The surface covered by this nanobody is a mostly helical patch on a DUF86 domain-containing protein from Betaproteobacteria. It brings together a stretch near the N terminus, a short central helix and the end of the last helix. Every structure and binding outcome here is a computer prediction, and none is measured.

Target sequence: MSNAKRCMHERPPILYLQDILEAGEAIQCYVADIDFDTFRSERLRQSAVIREFEIIGEAAGKLPQSLTSQFPDIAWREIKDFRNLLIHAYFGVDLLIVWNTIHDELPALLNAVRALLGKNDSREGSQN

Starting nanobody: EVQLVESGGGLVQAGGSLRLSCVASGITIEDDTLAWYRQPPGNERDWVATINPGGTNYADSVKGRFTVSRDNAKNTLYLQMNSLEPEDTATYYCWDLYEGIWGQGTLVTVSS

Co-folded model of the target and the binder:
């Protein structure tokens, strides 16, 4: 690795992790205590969720492989490109895809981000 | 200047043990996320283990055999490697999240 790369003012990866966590927790808040029928009927809530996923996708796309390789079961490439999937959502099927992503994929992503930030205290923290 | 310096590598027989150290200077490791990686000869650099105040995590290939730990007073990260196998032969690197820097590496060779 060259010192020249470090001198080019690369942003620390921790900032992108913090963006993902903040955006993902906001999504969870936006959909707390509602069901899919409610979600599909509320355009403002849909738009807020989609905006947060765009933030997540942009930040995830900037994470170095030194971070993403620690959680190979997370679909980092698909998270990065999720905005492009949403753009192709002309046919309405994307709302169910969005809803399923919130409930099936987002929790695992946030747990990985919390683990990388040292904020996941649900693990048993014994030393070996 | 911020530096990570690994040491403790060497030649060890299969089934043996080795402890690697990574001494940090210019940063304080106490609240950082620190990790070990390894690069087998002719291969990509692979993640091994991570430690931060929230706990530890390990690659599946080393679970139960390797233990990452730290000594905040010495500003040092450790990797205890037990039950070593020839597949563990690699250059081992430490890395930190806060600055995003790498050490220069220490070579571990496991002979059969």
């Amino acid at each position: 690795m060259s010192n020249a790369k470090r001198c080019m003012h690369e942003r620390p990866p921790i900032l992108y992790l913090q963006d993902i966590l903040e955006a993902g927790e906001a999504i969870q808040c936006y959909v707390a205590d509602i069901d899919f029928d409610t979600f599909r009927s509320e355009r403002l809530r849909q738009s807020a969720v989609i905006r947060e996923f765009e933030i997540i996708g942009e930040a995830a796309g900037k994470l170095p492989q030194s971070l993403t390789s620690q959680f190979p079961d997370i679909a980092w490439r698909e998270i990065k490109d999720f905005r492009n999937l949403l753009i192709h959502a002309y046919f309405g099927v994307d709302l169910l895809i969005v809803w399923n992503t919130i409930h099936d994929e987002l929790p695992a992503l946030l747990n990985a981000v919390r683990a990388l930030l040292g904020k996941n205290d649900s693990r048993e923290g014994s030393q070996n | 200047e911020v530096q990570l310096v690994e040491s403790g590598g060497g030649l060890v027989q299969a089934g043996g043990s080795l402890r690697l150290s990574c001494v940090a200077s210019g940063i304080t490791i106490e609240d950082d996320t620190l990790a070990w990686y390894r690069q087998p000869p002719g291969n990509e650099r692979d993640w091994v283990a991570t430690i931060n105040p929230g706990g530890t995590n390990y690659a599946d290939s080393v679970k139960g055999r390797f233990t990452v730990s730290r000594d905040n007073a010495k500003n040092t990260l450790y990797l205890q490697m037990n039950s070593l196998e020839p597949e563990d032969t690699a250059t081992y690197y430490c890395w930190d999240l806060y600055e995003g820097i790498w050490g220069q590496g220490t070579l571990v060779t496991v002979s059969s």

Numbering runs sequentially along each chain, without an antibody scheme. Mutations are always in the binder, and the residues they contact belong to the target.

At the start, binder Tyr37, Trp47 and Thr50 hydrogen-bond to target Gln70, while Thr33 and Asn52 bond to the backbone of target Leu116 and Ala115. In CDR3, Trp95 rests on target Ser66 and Leu67, and Leu97 on Ile14, Leu17 and Leu67.

## Candidate 1: Positions 53 and 57

Pro53→Asp and Asn57→Arg both alter CDR2. The proline has no steady contact, and the asparagine only grazes target Phe71. Versus the starting nanobody, this variant is probably a much stronger binder, and it becomes the working design.

Arg57 hydrogen-bonds to target Gln70 and lies against Phe71, whereas Asp53 just brushes Gly118. Arginine's long stem and polar tip plausibly suit an aromatic ring beside an amide, though the two mutations are not tested separately.

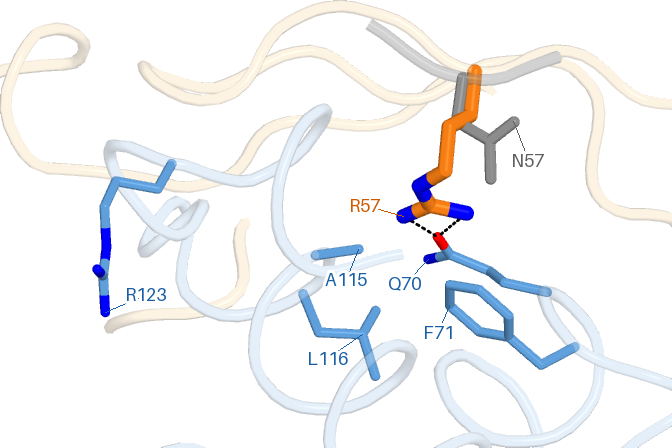
Asn57→Arg near target Gln70 and Phe71, with the old side chain gray, the new one orange and target residues blue. Each close-up shows one of several predicted models, with close polar atoms joined by dashes; a bond that most other predictions lack is treated as absent in the text.

## Candidate 2: Positions 57 and 97

Arg57→Glu replaces the partner of target Gln70 and Phe71, and Leu97→Thr shortens a side chain now touching Pro13, Ile14, Leu17 and Leu67. With these in place, the binder appears to fall far short of the working design.

No reliable pose emerges. Reversing the charge at one contact and shrinking the hydrophobic side chain at another could each be costly.

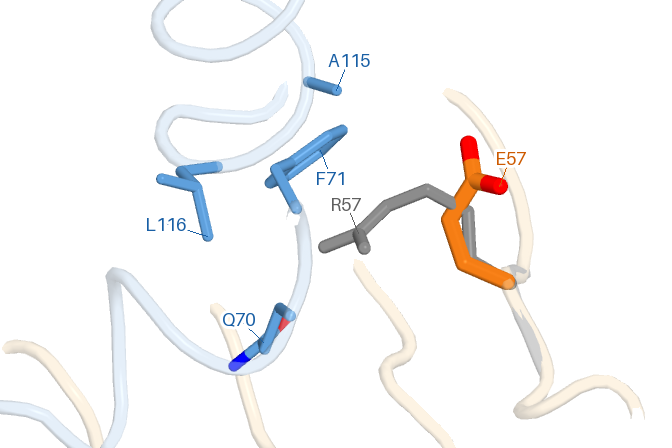
Arg57→Glu overlaid on the earlier pose, near target Gln70 and Phe71.

## Candidate 3: Four positions in CDR2 and CDR3

Thr50→Arg and Arg57→Lys change two partners of target Gln70. Asp53→Glu lengthens the residue skimming Gly118, and Leu97→Ile reshapes the one in the hydrophobic patch around Leu67. The predicted outcome for target engagement is a large loss.

The binder cannot be placed with confidence. Three swaps look conservative, but their effects cannot be separated from that of the bulky Arg50.

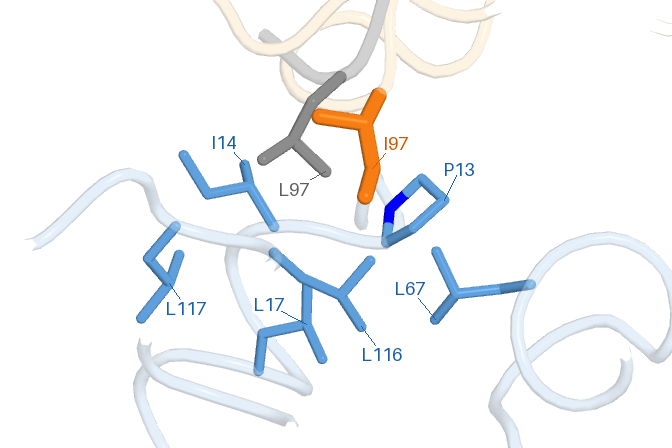
Leu97→Ile beside target Pro13, Ile14, Leu17 and Leu67.

## Candidate 4: Positions 97 and 100

Leu97→Met alters the hydrophobic contact, while Gly100→Trp adds a large ring where there is no steady contact. Versus the working design, this is probably a far weaker binder.

Met97 keeps only target Leu67. Trp100 reaches Pro13, Pro64 and Leu67, but binder Trp95 leaves Ser66. The added surface apparently cannot replace leucine's fit.

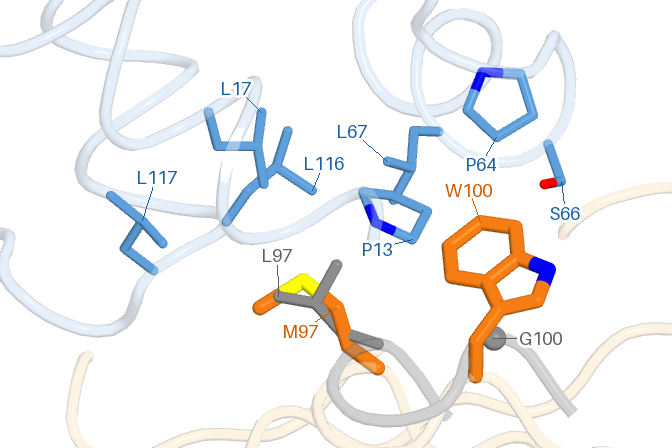
Leu97→Met and Gly100→Trp near target Pro13, Pro64 and Leu67.

## Candidate 5: Three aromatics and an amide

Asn52→Tyr replaces a residue that bonds to the backbone of target Ala115 and Leu116 and rests on Gly118. Arg57→Asn restores the original residue beside Phe71, Leu97→Phe enlarges the hydrophobic contact, and Gly100→Tyr fills an unengaged position. So modified, the binder appears to bind far less well than the working design.

Its pose is uncertain. The rings may crowd the interface, and arginine's reach is gone too.

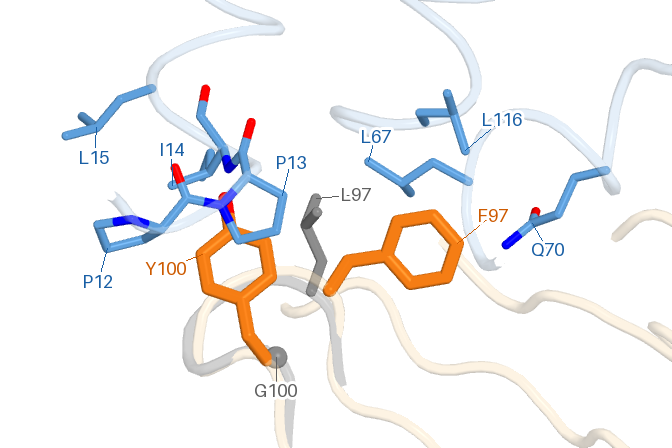
Leu97→Phe and Gly100→Tyr overlaid on the earlier pose, near target Pro13, Ile14 and Leu67.

## Candidate 6: Positions 54 and 57

Gly54→Ser adds a side chain where glycine grazes target Gly118 and Asn120, and Arg57→Asn shortens the partner of Gln70 and Phe71. The computed result is a steep drop in engagement.

The nanobody docks differently, with Asn57 bonding to the backbone of target Ser69 and Ser54 making no lasting contact. This suggests that arginine helps hold the pose, although serine may share responsibility.

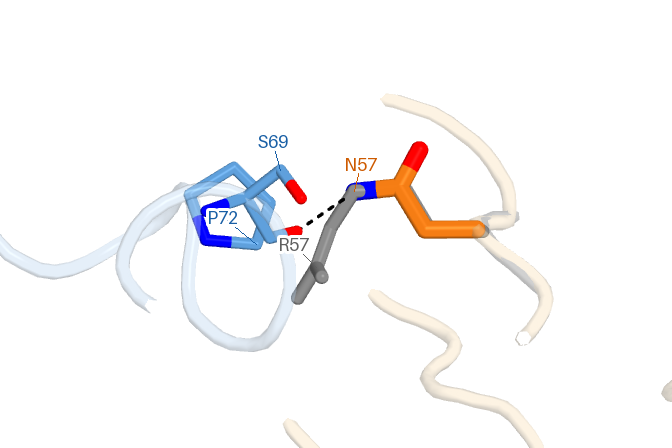
Arg57→Asn near target Ser69 and Pro72, with the old binder overlaid on the new pose.

## Candidate 7: Positions 97 and 98

Leu97→Gln puts an amide at the hydrophobic contact, and Tyr98→Asp replaces a ring that lightly touches target Pro12 and Ile14. Against the working design, this variant is probably much weaker.

No convincing complex forms in the model. Polar groups are likely poor partners for these nonpolar target side chains.

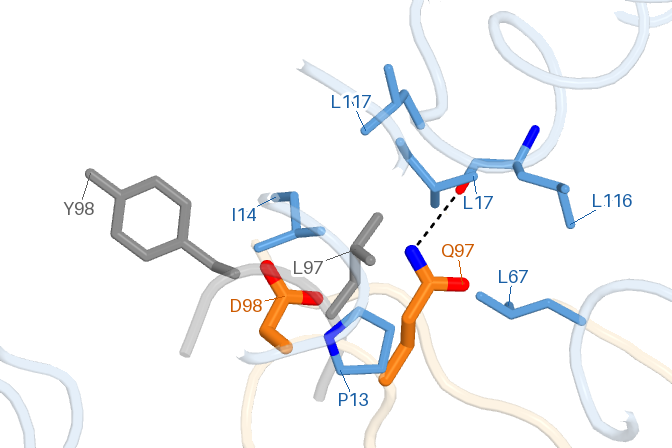
Leu97→Gln and Tyr98→Asp near target Ile14, Leu17 and Leu67.

## Candidate 8: Positions 50 and 98

Thr50→Tyr enlarges a hydrogen-bond partner of target Gln70, and Tyr98→Met changes the glancing contact with Pro12 and Ile14. With both in place, the binder appears to trail the working design badly.

The pose is unresolved. Tyrosine keeps a hydroxyl but holds it much farther out, perhaps too far for Gln70.

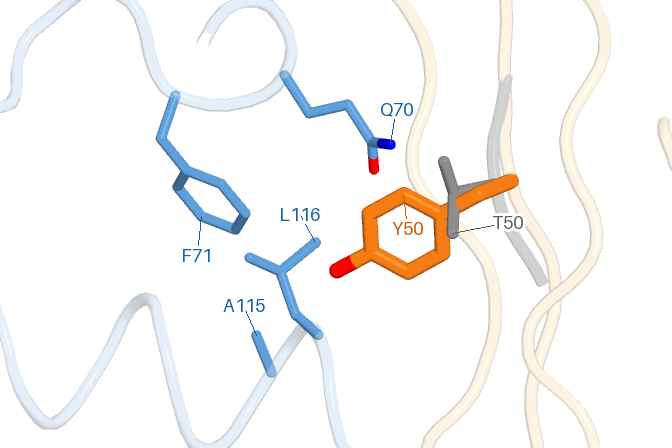
Thr50→Tyr near target Gln70 and Phe71.

## Candidate 9: Positions 52 and 55

Asn52→Arg lengthens the residue bonded to the backbone of target Ala115 and Leu116, and Gly55→Tyr adds a ring at a position without steady contacts. The modelled effect on engagement is a large loss.

Arg52 bonds to the backbone of target Leu117 instead, and Tyr55 rests on Ala115. Binder Arg57 shifts its bond to Gln70's backbone, Leu97 gains Leu116 and Trp95 loses Ser66. The extra bulk seems to disturb the existing fit.

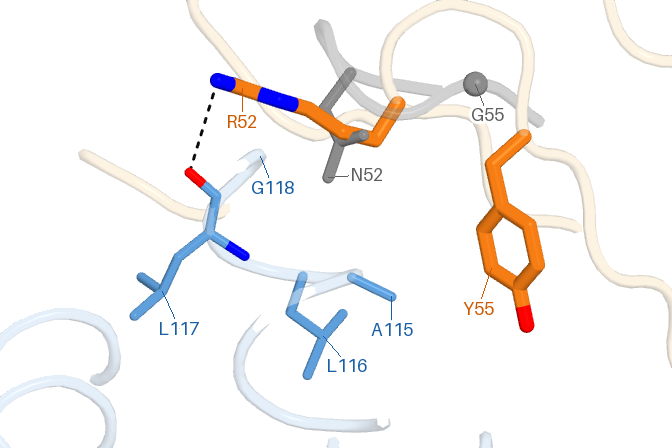
Asn52→Arg and Gly55→Tyr near target Ala115, Leu117 and Gly118.

## Candidate 10: Positions 57 and 100

Arg57→Leu removes the polar tip that meets target Gln70, and Gly100→Glu adds an acid at an unengaged position. Versus the working design, this is probably the weaker binder.

Leu57 still lies on target Phe71 but cannot make the side-chain hydrogen bond. Glu100 touches Pro13, while binder Leu97 loses Ile14. Packing alone at position 57 may be insufficient.

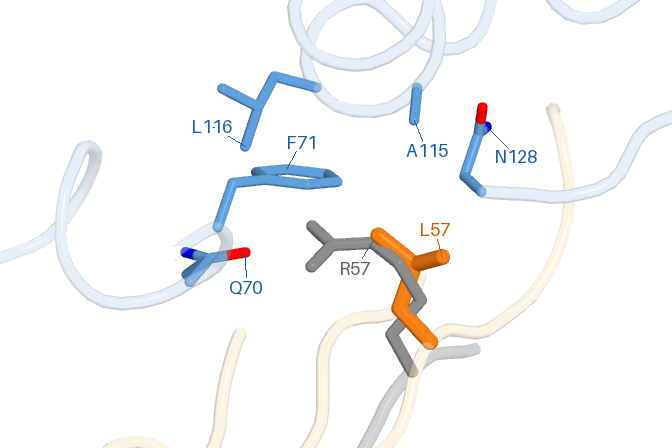
Arg57→Leu beside target Gln70 and Phe71.

## Candidate 11: Four positions in CDR2

Thr50→Leu and Asn52→His replace hydrogen-bond partners of target Gln70 and the last helix. Asp53→Gly and Gly54→Tyr alter light contacts around Gly118. Thus remodelled, the binder appears to lag far behind the working design.

There is no dependable pose to inspect. Leucine lacks threonine's hydroxyl, and the rings may fit poorly against the target backbone.

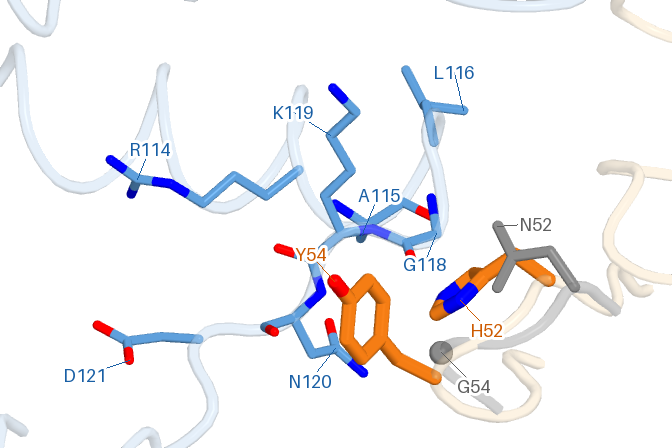
Asn52→His and Gly54→Tyr overlaid on the earlier pose, near target Ala115, Leu116 and Gly118.

## Candidate 12: Charges in two loops

Asp53→Glu and Tyr98→Lys change faint contacts with target Gly118 and with Pro12 and Ile14. Arg57→Glu replaces the partner of Gln70 and Phe71, and Gly100→Lys charges an unengaged position. The predicted outcome is a severe loss of engagement.

The model finds no trustworthy pose. Losing Arg57 is a likely cause, and the lysines might also be repelled by target Lys5.

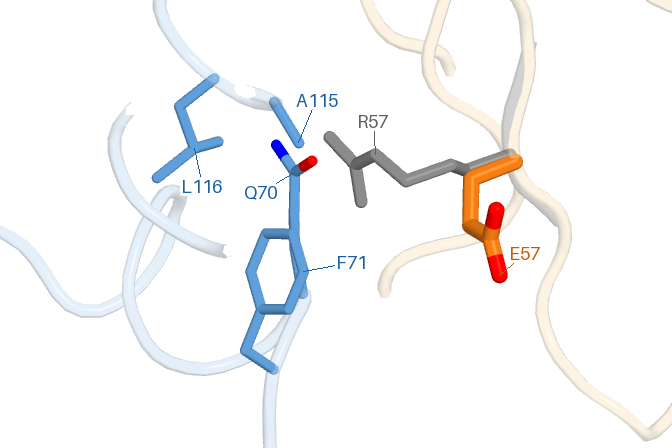
Arg57→Glu overlaid on the earlier pose, beside target Gln70, Phe71 and Ala115.

## Candidate 13: All three loops

Asp32→Asn and Gly100→Asp change residues without steady contacts. Gly54→Ala adds a methyl where glycine skims target Gly118 and Asn120, and Tyr98→Leu trims the ring near Pro12 and Ile14. Versus the working design, this is probably the stronger binder, and all four mutations carry forward.

Ala54 settles on target Gly118. Asp100 rests on Pro13 and hydrogen-bonds to Lys5 through its own backbone, and Arg57 gains Ala115. Asn32 stays unengaged and Leu98 grazes Ile14. The gain may come from small additions around an intact core.

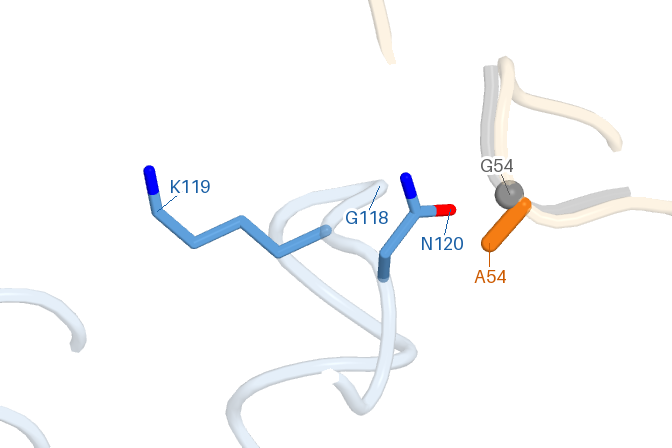
Gly54→Ala near target Gly118, Lys119 and Asn120.

## Candidate 14: Three reversions and a glutamate

Asn32→Asp, Asp53→Pro and Ala54→Gly restore starting residues; the first is unengaged and the others meet target Gly118. Leu98→Glu changes the light contact with Ile14. With these in place, the binder appears to roughly match the working design, which is retained.

Glu98 lies against target Ile14, Pro53 and Gly54 skim Gly118, and binder Asp100 loses its bond to Lys5. Neither that bond nor the replaced residues seem essential, which points to Arg57 as the main source of candidate 1's gain.

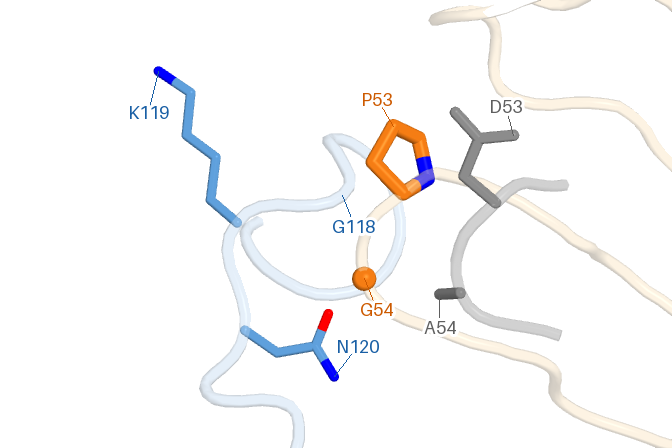
Ala54→Gly and Asp53→Pro near target Gly118 and Asn120.

## Candidate 15: Positions 33 and 57

Thr33→Ser trims the residue bonded to the backbone of target Leu116, and Arg57→Lys changes the partner of Gln70, Phe71 and Ala115. The computed outcome for engagement is a loss.

Ser33 keeps its bond. Lys57 stays on target Phe71 but bonds to Gln70's backbone and leaves Ala115. Binder Leu97 gains Leu117, while Asp100 loses Lys5. Positive charge alone may not substitute for arginine's broad, flat tip.

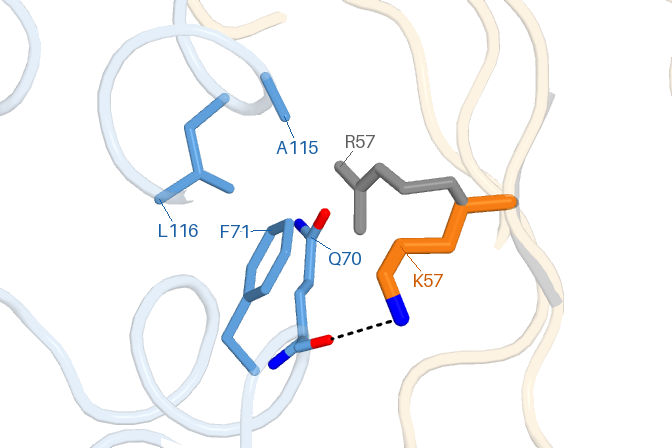
Arg57→Lys near target Gln70, Phe71 and Ala115.

## Candidate 16: Three reversions and a methionine

Asn32→Asp and Leu34→Met change CDR1 residues with no steady contacts. Ala54→Gly removes the methyl on target Gly118, and Leu98→Tyr restores the ring near Ile14. Versus the working design, this variant is probably far weaker.

Tyr98 rests on target Ile14, but binder Arg57 loses Ala115 and Asp100 loses Lys5. These contacts hardly explain so large a drop. Position 34 usually faces a nanobody's core, so methionine might act indirectly.

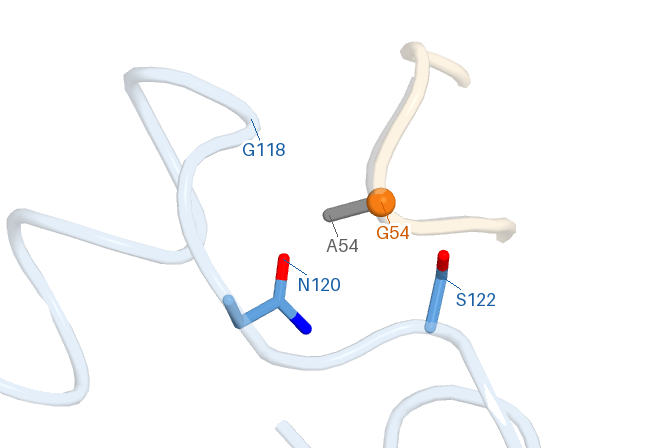
Ala54→Gly near target Gly118, Asn120 and Ser122, with the old binder overlaid on the new pose.

## Candidate 17: Positions 52 and 100

Asn52→Arg lengthens the residue meeting target Ala115 and Gly118, and Asp100→Ser shrinks the one meeting Lys5 and Pro13. With this pair, the binder appears to underperform the working design.

Arg52 again bonds to the backbone of target Leu117, and Ser100 keeps only Pro13. Binder Ala54 loses Gly118 and Arg57 loses Ala115, suggesting that the longer side chain nudges CDR2 away.

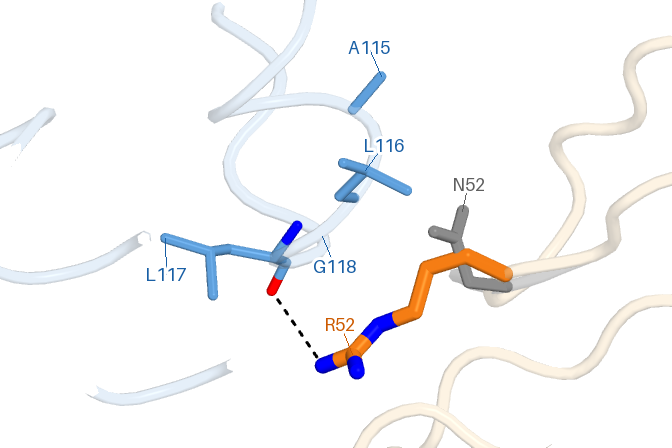
Asn52→Arg beside target Ala115, Leu117 and Gly118.

## Candidate 18: Two positions in each of two loops

Asn52→Phe and Arg57→Ser replace the hydrogen-bond partners of target Ala115 and Gln70. Glu99→Arg reverses a charge that grazes Lys5, and Asp100→Ala trims the residue meeting Lys5 and Pro13. The predicted result is a large loss of engagement.

The binder's placement is uncertain. Phenylalanine cannot copy asparagine's hydrogen bond, and serine probably lacks arginine's reach.

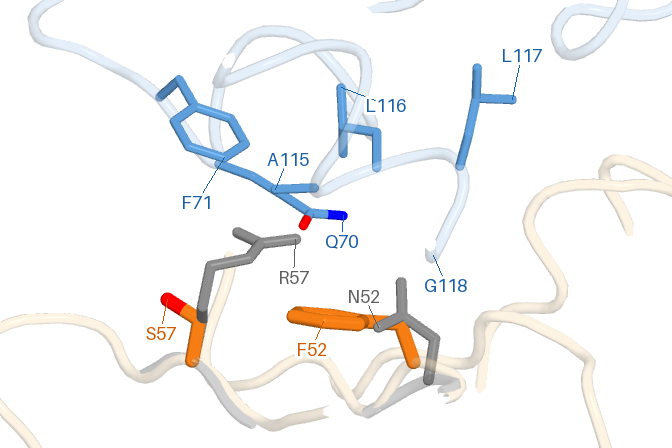
Asn52→Phe and Arg57→Ser overlaid on the earlier pose, near target Gln70, Phe71 and Ala115.

## The final design

Candidate 13 is the best overall, with a confidently modelled interface and much stronger predicted binding than the start. It carries Asp32→Asn, Pro53→Asp, Gly54→Ala, Asn57→Arg, Tyr98→Leu and Gly100→Asp.

Final sequence: EVQLVESGGGLVQAGGSLRLSCVASGITIEDNTLAWYRQPPGNERDWVATINDAGTRYADSVKGRFTVSRDNAKNTLYLQMNSLEPEDTATYYCWDLLEDIWGQGTLVTVSS

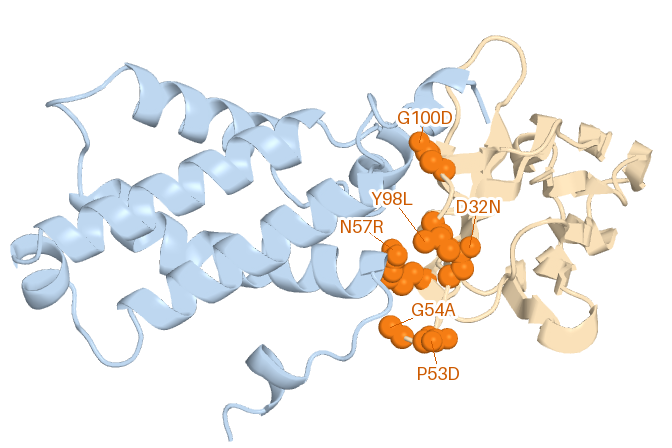
The final complex, with the target pale blue, the binder pale orange and side chains that differ from the start as orange spheres.

The predictions favor a binder that surrounds target Gln70, with hydrogen bonds from Tyr37, Thr50 and Arg57 and packing from Trp47. Arginine suits position 57, where it also covers target Phe71 and Ala115. Binder Leu97 fits the hydrophobic patch of Ile14, Leu17 and Leu67, flanked by Trp95 on target Leu67 and Trp102 on Ser66. Compact polar residues, binder Thr33 and Asn52, suit the backbone at the end of the last helix.

At the rim, the models accept glycine or alanine at binder position 54, aspartate at 100, and some variety at 32, 53 and 98. Since mutations always come in groups, individual effects remain inferences. Still, the predictions argue against bulky side chains at 50 and 52, against replacing Arg57 or Leu97, and, more tentatively, against disturbing Leu34.